Engineer: The target is a cupin domain-containing protein from Betaproteobacteria, possibly just one domain of it: MSKIVVVKNPSQEKLNELGVSKWAIWEKEVSKFPIDFGSTECAYVLDGEILVTPKGGEPVRIVAGDLVAFHAGLDSQWEVIKPLRKHYSYDFPNGF

The starting binder is this nanobody: EVQLVESGGGLVQAGGSLRLSCVASGITGTWDDLAWYRQPPGNERDWVATIFGTKTIYADSVKGRFTVSRDNAKNTLYLQMNSLEPEDTATYYCWDKKRLIWGQGTLVTVSS

The predicted pose of the binder on its target:
């Protein structure tokens, strides 16, 4: 079962329902690093490009306009290919 | 350069309590999205708790026994551990996810 779920170019209505505009901002320059997720993170990518590879899994490409869930228990290796700017939160409505 | 230093670990009997501290130095800007992890002997590092804004989130194995908190004036993250069990034996690490920085760890040993 995939621990990374990507929704390409979600509607503004969906983003409003989630409250994305109120979420924190995270930025990261071109780099590589591991991230393990203890709890589910939902993110909306404003700018940039990353490749996220789950331990033992296939790499997932994520770009500006993507809404993504990184589900609890995900151990991953990140590569920031283009400087990243994203909204993110651990506190969001069900249904993602 | 930001550094995180944990303290407060030690040997405690089952049923006991400990409070861990993680002191950050070199912080500029907000200090948020912080976590405690632990690494039991011979095992991988496991998530324990996260503090994010006003929210606290806990692994199921520690809910009701552990409490994460912070003192922003002192740049210190705390983990209050109650009702300790031998399975809580681990090196406990402070994690600043925003900056991708780990502390050095503090050892907690819970004897039966």
């Amino acid at each position: 079962m995939s621990k990374i779920v990507v929704v390409k170019n979600p509607s503004q209505e969906k983003l409003n329902e989630l409250g994305v505009s109120k979420w924190a901002i995270w930025e990261k320059e071109v780099s590589k690093f591991p991230i393990d997720f203890g709890s589910t993170e939902c993110a909306y990518v404003l700018d940039g490009e990353i490749l996220v590879t789950p331990k033992g899994g296939e790499p997932v490409r994520i770009v500006a306009g993507d809404l993504v869930a990184f589900h609890a228990g995900l151990d991953s290796q990140w590569e920031v290919i283009k400087p990243l700017r994203k909204h993110y939160s651990y506190d969001f409505p069900n249904g993602f | 350069e930001v550094q995180l230093v944990e303290s407060g670990g030690g040997l405690v009997q089952a049923g006991g309590s400990l409070r861990l501290s993680c002191v950050a130095s070199g912080i500029t800007g907000t200090w948020d999205d912080l976590a405690w992890y632990r690494q039991p002997p011979g095992n991988e590092r496991d998530w324990v708790a996260t503090i994010f804004g006003t929210k606290t989130i806990y692994a199921d194995s520690v809910k009701g026994r552990f409490t994460v908190s912070r003192d922003n004036a002192k740049n210190t993250l705390y983990l209050q551990m109650n009702s300790l069990e031998p399975e809580d034996t681990a090196t406990y690490y402070c994690w600043d996810k925003k900056r991708l920085i780990w502390g050095q760890g503090t050892l907690v040993t819970v004897s039966s």

How does it sit?

Analyst: Structures and outcomes here are all computed predictions, with no measured affinities behind them. Numbering is sequential along each chain, rather than by an antibody scheme.

In CDR3, L100 nestles among target W26, K28, F33 and I35, while K97 forms a salt bridge with target E41. D33 in CDR1 hydrogen-bonds to target Y88 and Y90. In CDR2, F52 lies against the same tyrosines and K55 pairs with target D91. The framework contributes too: Y37 hydrogen-bonds to the backbone of target D36, W47 covers target G38 and S39, and E44 pairs with the target's own K55, though near the like charge of target D75.

Engineer: What does I57L+K98E do?

Analyst: Binder I57, in CDR2, rests against target S39 and Y90, while K98 leans on target W26 and makes a backbone hydrogen bond to it. The modelled interface improves, and this mutant becomes the baseline, the design that substitutions are made on and compared with. L57 keeps Y90, and E98 only brushes target W26 and K28. Glutamate may suit the neighborhood of K28 better than lysine does, but neither substitution can take the credit alone.

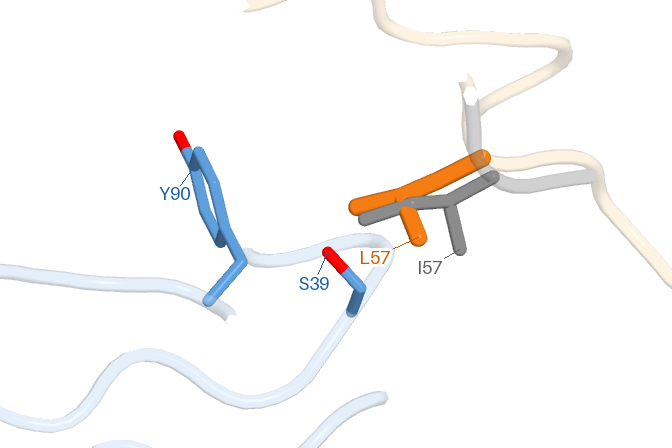
I57L is shown with the old side chain in gray, the new one in orange, and target S39 and Y90 in blue. Dashes in these pictures mark polar contacts in a single prediction; the text counts only contacts that most of the models share.

Engineer: And L100R, at the leucine among target W26, K28, F33 and I35?

Analyst: The mutant is predicted to bind far worse, and it has no reliable placement on the target. A charged side chain probably fits poorly in this largely hydrophobic patch, especially beside a lysine.

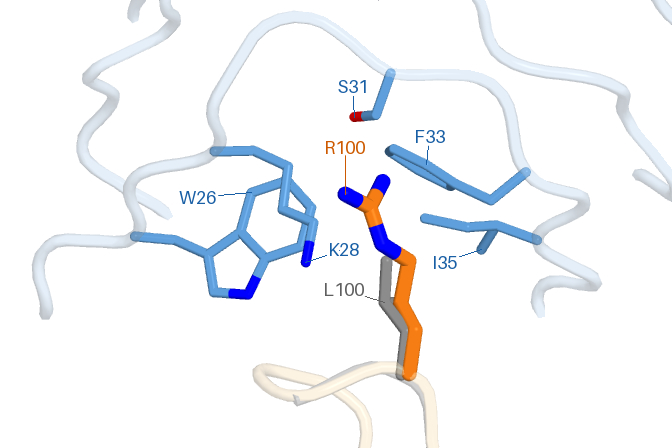
L100R is overlaid on the earlier pose, by target W26, K28, F33 and I35.

Engineer: What about D32E, in CDR1?

Analyst: Binder D32 has no lasting contact with the target. The mutant is expected to be a stronger binder, so D32E is carried forward. E32 makes no steady contact either, although binder F52 now lies against target S89. The longer side chain might influence how the loops settle, but direct contacts don't explain the gain.

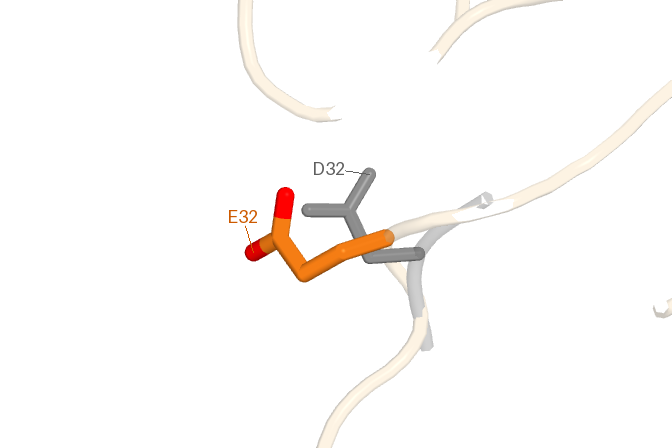
D32E is shown with no target residue close enough to draw.

Engineer: How does K97N fare?

Analyst: In this baseline, binder K97 touches target I35 and pairs with target E41, with the positive target K86 nearby. The modelled interface deteriorates sharply, leaving no dependable pose. Asparagine is short and neutral, so losing the salt bridge is a likely cause.

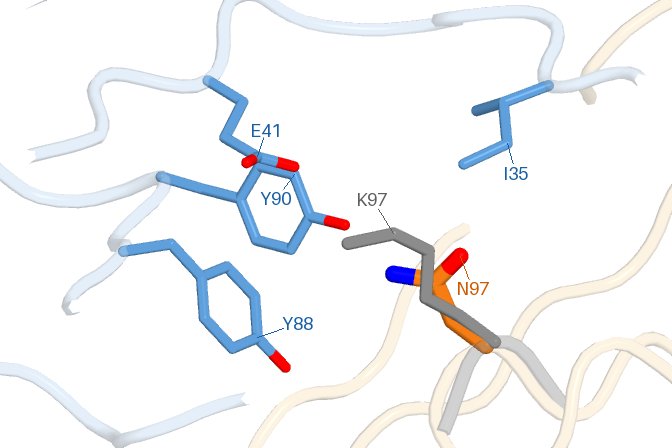
K97N is overlaid on the earlier pose, by target I35, E41, Y88 and Y90.

Engineer: What does L100R do with E32 in place?

Analyst: L100 still sits among target W26, K28, F33 and I35. Again the mutant is predicted to bind far more weakly, and its placement is uncertain. The apparent mismatch between arginine and this patch holds in both backgrounds.

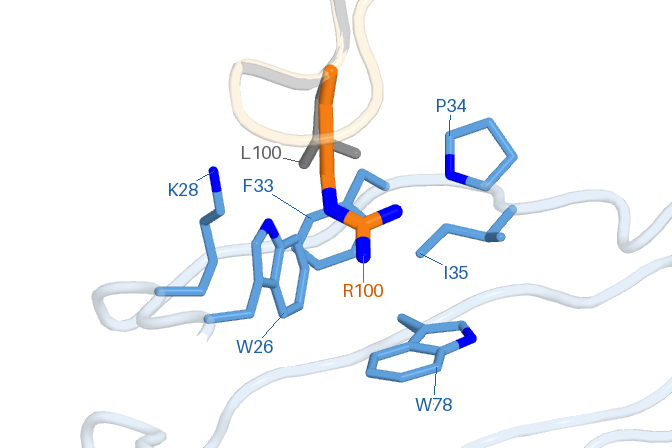
L100R is overlaid on the earlier pose, near target W26, K28, F33, I35 and W78.

Engineer: And L100F, against those same target residues?

Analyst: It is expected to be a much weaker binder, with no trustworthy pose to read contacts from. Phenylalanine is hydrophobic, so that property alone seems insufficient. Its broad, rigid ring may not fit where branched leucine does.

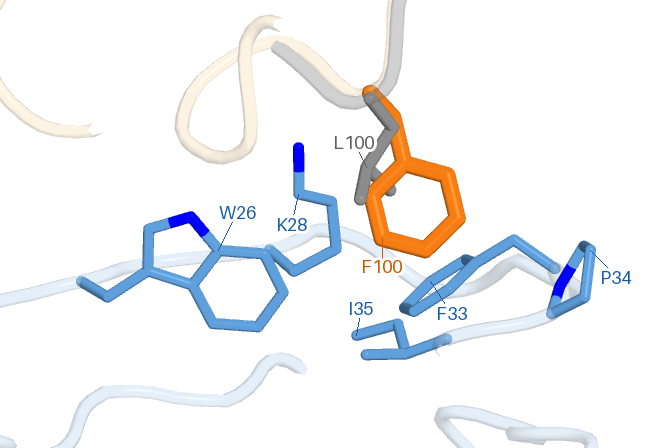
L100F is overlaid on the earlier pose, beside target W26, K28, F33 and I35.

Engineer: What happens with D33I+E98M?

Analyst: Binder D33 hydrogen-bonds to target Y88 and Y90, and E98 has a backbone hydrogen bond to target W26. The modelled interface deteriorates greatly. M98 keeps that bond and lies against W26, but I33 only rests on Y90. Binder K97 also loses target E41, and binder Y37 loses target D36. Isoleucine's side chain cannot accept hydrogen bonds from tyrosine hydroxyls, a plausible cost, though the substitutions aren't separated.

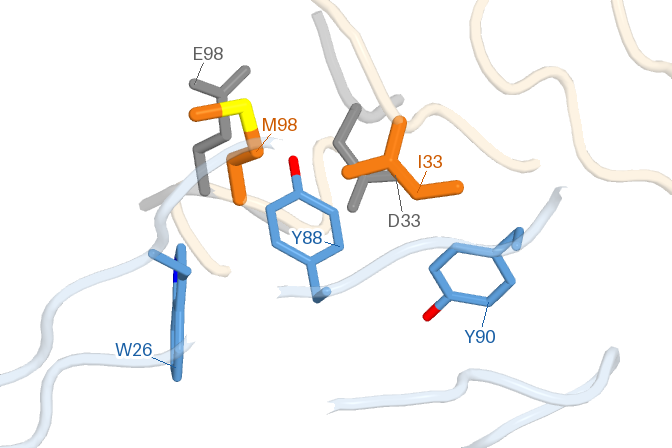
D33I+E98M is shown with target W26, Y88 and Y90.

Engineer: What about T50V, in CDR2?

Analyst: Binder T50 only grazes target Y90. The mutant is predicted to bind much worse and cannot be placed with confidence. Valine is about the same size but lacks the hydroxyl, which may matter for local structure. So light a contact doesn't explain the loss.

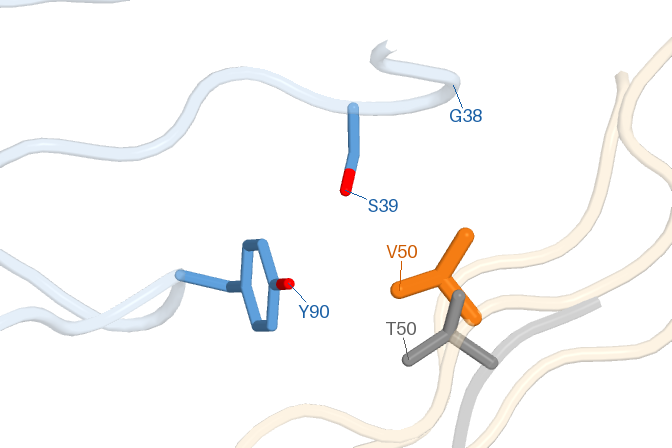
T50V is overlaid on the earlier pose, by target G38, S39 and Y90.

Engineer: How does L100A compare with the baseline?

Analyst: Leucine spans target W26, K28, F33 and I35. With alanine, the design is expected to be a far weaker binder, and no convincing pose emerges. A methyl group is probably too small to cover that surface.

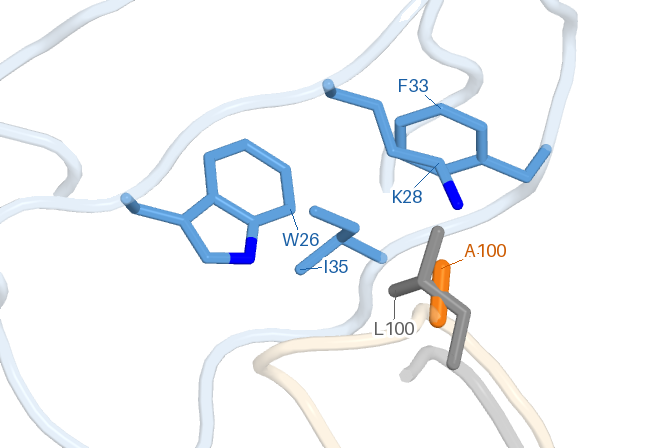
L100A is shown with target W26, K28, F33 and I35.

Engineer: And L34N, in CDR1?

Analyst: Binder L34 makes no consistent target contact. This mutant is predicted to bind more tightly and becomes the baseline. N34 has no regular target partner either, but CDR3 contacts rearrange: K97 takes over from E98 the backbone hydrogen bond to target W26, lies against that residue, and is no longer close to target K86. That suggests an indirect benefit through the seating of CDR3.

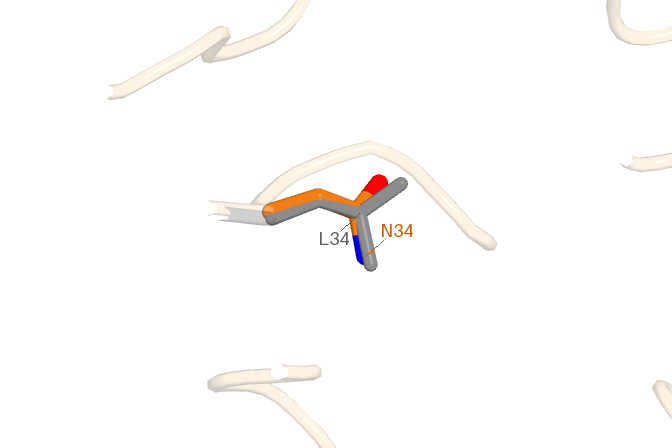
L34N is shown with no target residue near enough to draw.

Engineer: What does L100M do on that baseline?

Analyst: L100 has the same target partners, W26, K28, F33 and I35. The modelled interface deteriorates markedly. M100 keeps all but K28, and binder E98 loses a backbone hydrogen bond it had to K28. Taken with arginine, phenylalanine and alanine, flexible methionine suggests that this patch favors leucine's particular size and branching.

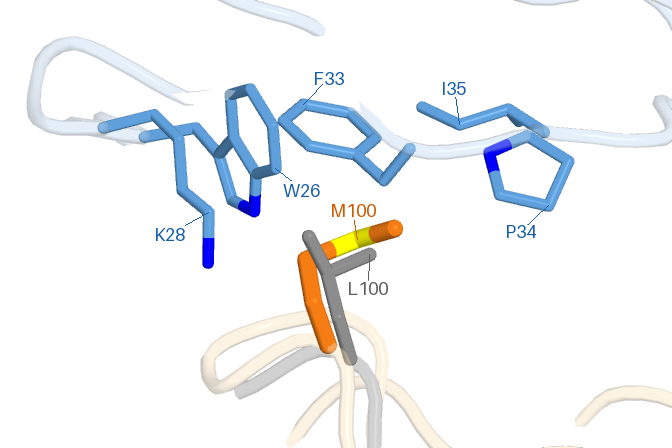
L100M is shown with target W26, K28, F33, P34 and I35.

Engineer: What about W95Y, in CDR3?

Analyst: Binder W95 makes only glancing contact with target I35. The mutant is predicted to bind far more weakly. Y95 has no stable target contact, binder K97 loses its hold on target W26, and the backbone hydrogen bond of binder E98 moves from target K28 to W26. The large tryptophan ring may support the loop's shape.

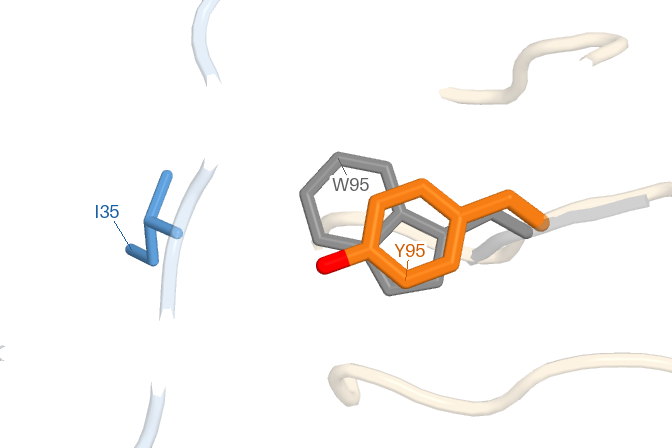
W95Y is shown with target I35.

Engineer: And F52V?

Analyst: Binder F52 stretches across target A24, Y88, S89 and Y90. With valine, the design is predicted to bind worse. V52 reaches only Y90, and although binder K97 gains contact with Y88, that apparently doesn't replace the ring's broad coverage.

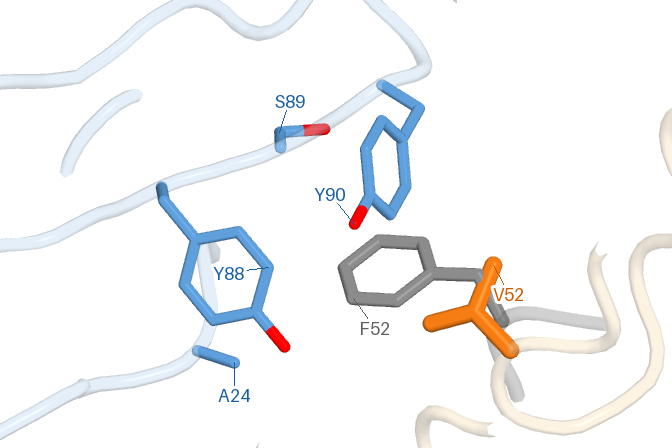
F52V is shown with target A24, Y88, S89 and Y90.

Engineer: How does T50M+L57F fare?

Analyst: Binder T50 and L57 both rest against target Y90 in this baseline. The mutant is expected to be a much weaker binder. Both new residues still touch Y90, but binder D33 loses its hydrogen bond and packing there, and binder F52 loses target A24. The added bulk may crowd the tyrosine, though either substitution or both could be responsible.

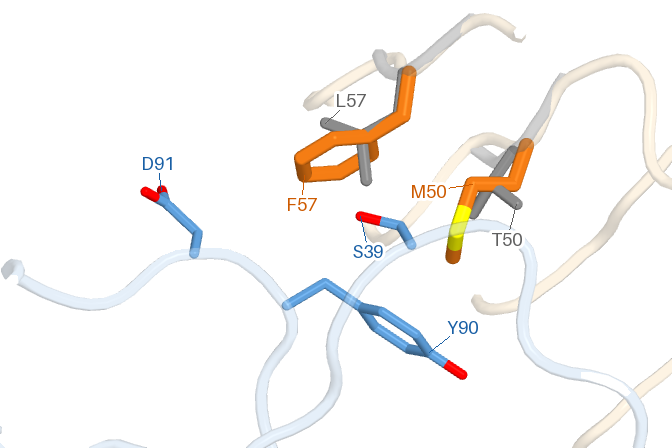
T50M+L57F is shown with target S39, Y90 and D91.

Engineer: What about D33Y+F52I?

Analyst: Binder D33 hydrogen-bonds to target Y88 and Y90, which F52 covers along with target A24 and S89. The modelled interface deteriorates severely, and the pose is too uncertain to assign contacts. Changing both partners probably disrupts the polar and nonpolar fit around the tyrosines, but their shares are unknown.

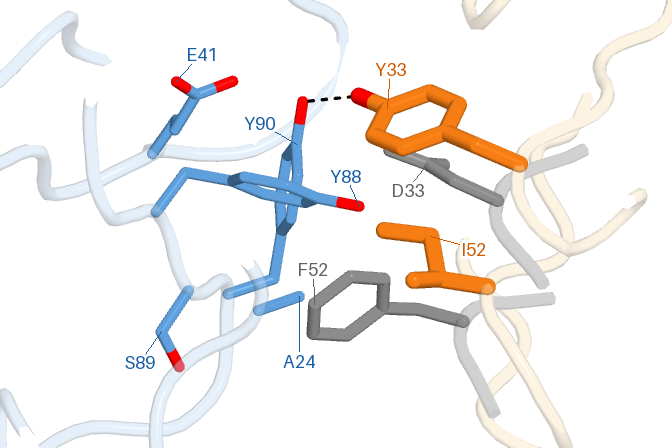
D33Y+F52I is shown with target A24, E41, Y88, S89 and Y90.

Engineer: What happens with K97R?

Analyst: Binder K97 now pairs with target E41, hydrogen-bonds to target Y90, and holds target W26 through packing and a backbone hydrogen bond. The mutant is predicted to bind about as well, and the baseline keeps lysine. R97 retains the salt bridge and W26 packing, but loses those hydrogen bonds and sits near target K86. A long, positive side chain that reaches E41 seems to be the main requirement.

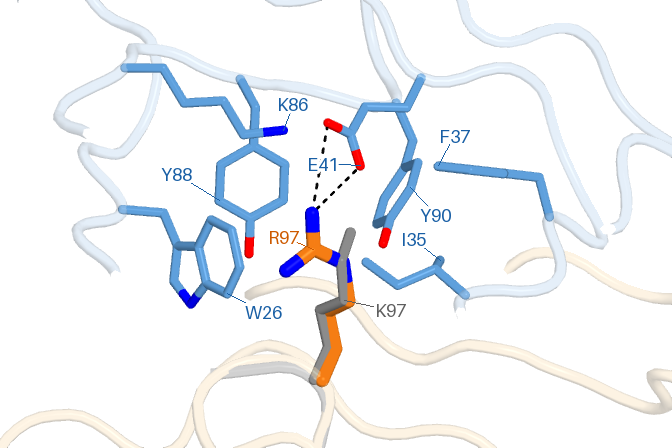
K97R is shown with target W26, E41, K86 and Y90 among its neighbors.

Engineer: And K97Y, replacing that same lysine by target W26, E41 and Y90?

Analyst: This one is predicted to bind far worse, with no reliable pose. Tyrosine has length but no positive charge, so together with asparagine and arginine it supports the inference that pairing with E41 matters.

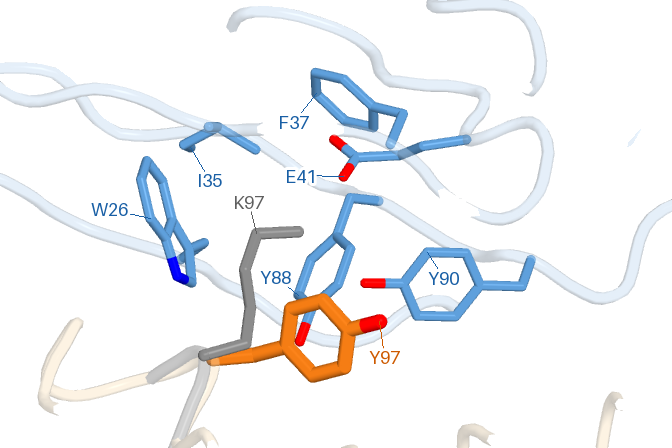
K97Y is overlaid on the earlier pose, near target W26, E41, Y88 and Y90.

Engineer: What does F52L+L57I do?

Analyst: Binder F52 covers target A24, Y88, S89 and Y90, and L57 touches Y90 too. The modelled interface deteriorates greatly, and the binder shifts. L52 skims target W26 and E27, I57 lies against target I25 and E27, and binder E44 loses its salt bridge to target K55. Removing the ring may loosen the anchoring of CDR2, since isoleucine at 57 was compatible with the starting pose, but this mutant isolates neither substitution.

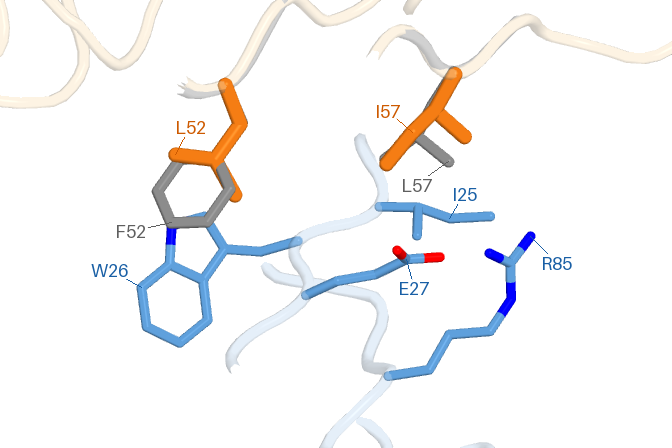
F52L+L57I is shown by target I25, W26, E27 and R85, with the old binder overlaid on the new pose.

Engineer: And F52A, at that same ring over target A24, Y88, S89 and Y90?

Analyst: The mutant is expected to be a weaker binder. A52 touches only Y90, while binder K55 and K97 gain contact with target Y90 and Y88, respectively. As with valine, the neighbors seem unable to make up for the missing ring.

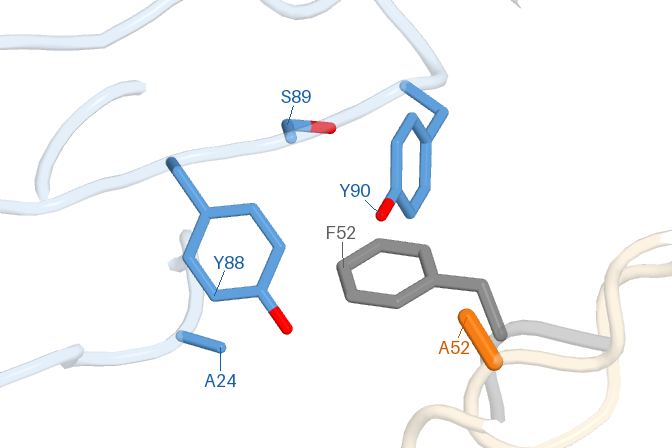
F52A is shown with target A24, Y88, S89 and Y90.

Engineer: Which design is best overall?

Analyst: The one carrying D32E+L34N+I57L+K98E. It is predicted to bind far better than the start, with a confidently modelled interface. Its sequence is: EVQLVESGGGLVQAGGSLRLSCVASGITGTWEDNAWYRQPPGNERDWVATIFGTKTLYADSVKGRFTVSRDNAKNTLYLQMNSLEPEDTATYYCWDKERLIWGQGTLVTVSS

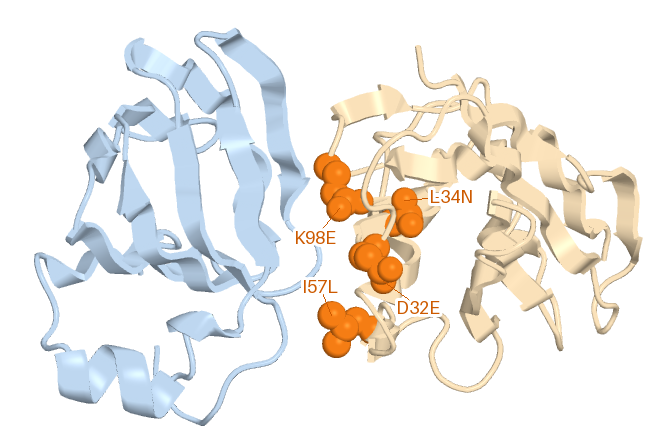
The whole final complex is shown with the target in pale blue, the binder in pale orange, and the side chains that differ from the start as orange spheres.

Engineer: So what does this target want from a binder?

Analyst: The predictions favor leucine at binder position 100 for the patch around target W26, F33 and I35, and lysine or arginine at 97 to pair with target E41. Around target Y88 and Y90, they favor phenylalanine at 52 for broad coverage and threonine at 50. Aspartate at 33 for hydrogen bonding, leucine at 57 and glutamate at 98 also look suitable, though that evidence comes from paired substitutions. Binder Y37, E44, W47 and K55 complete the interface, but their alternatives are untested.

Residues with little direct contact matter as well: the predictions favor E32, N34 and W95 in the binder, perhaps for how they position the loops. They disfavor a charged, aromatic, tiny or unbranched replacement at 100, a neutral residue at 97, a small one at 52, and added bulk at 50 and 57 together. Even swaps that look conservative, such as T50V and W95Y, can carry a large predicted cost.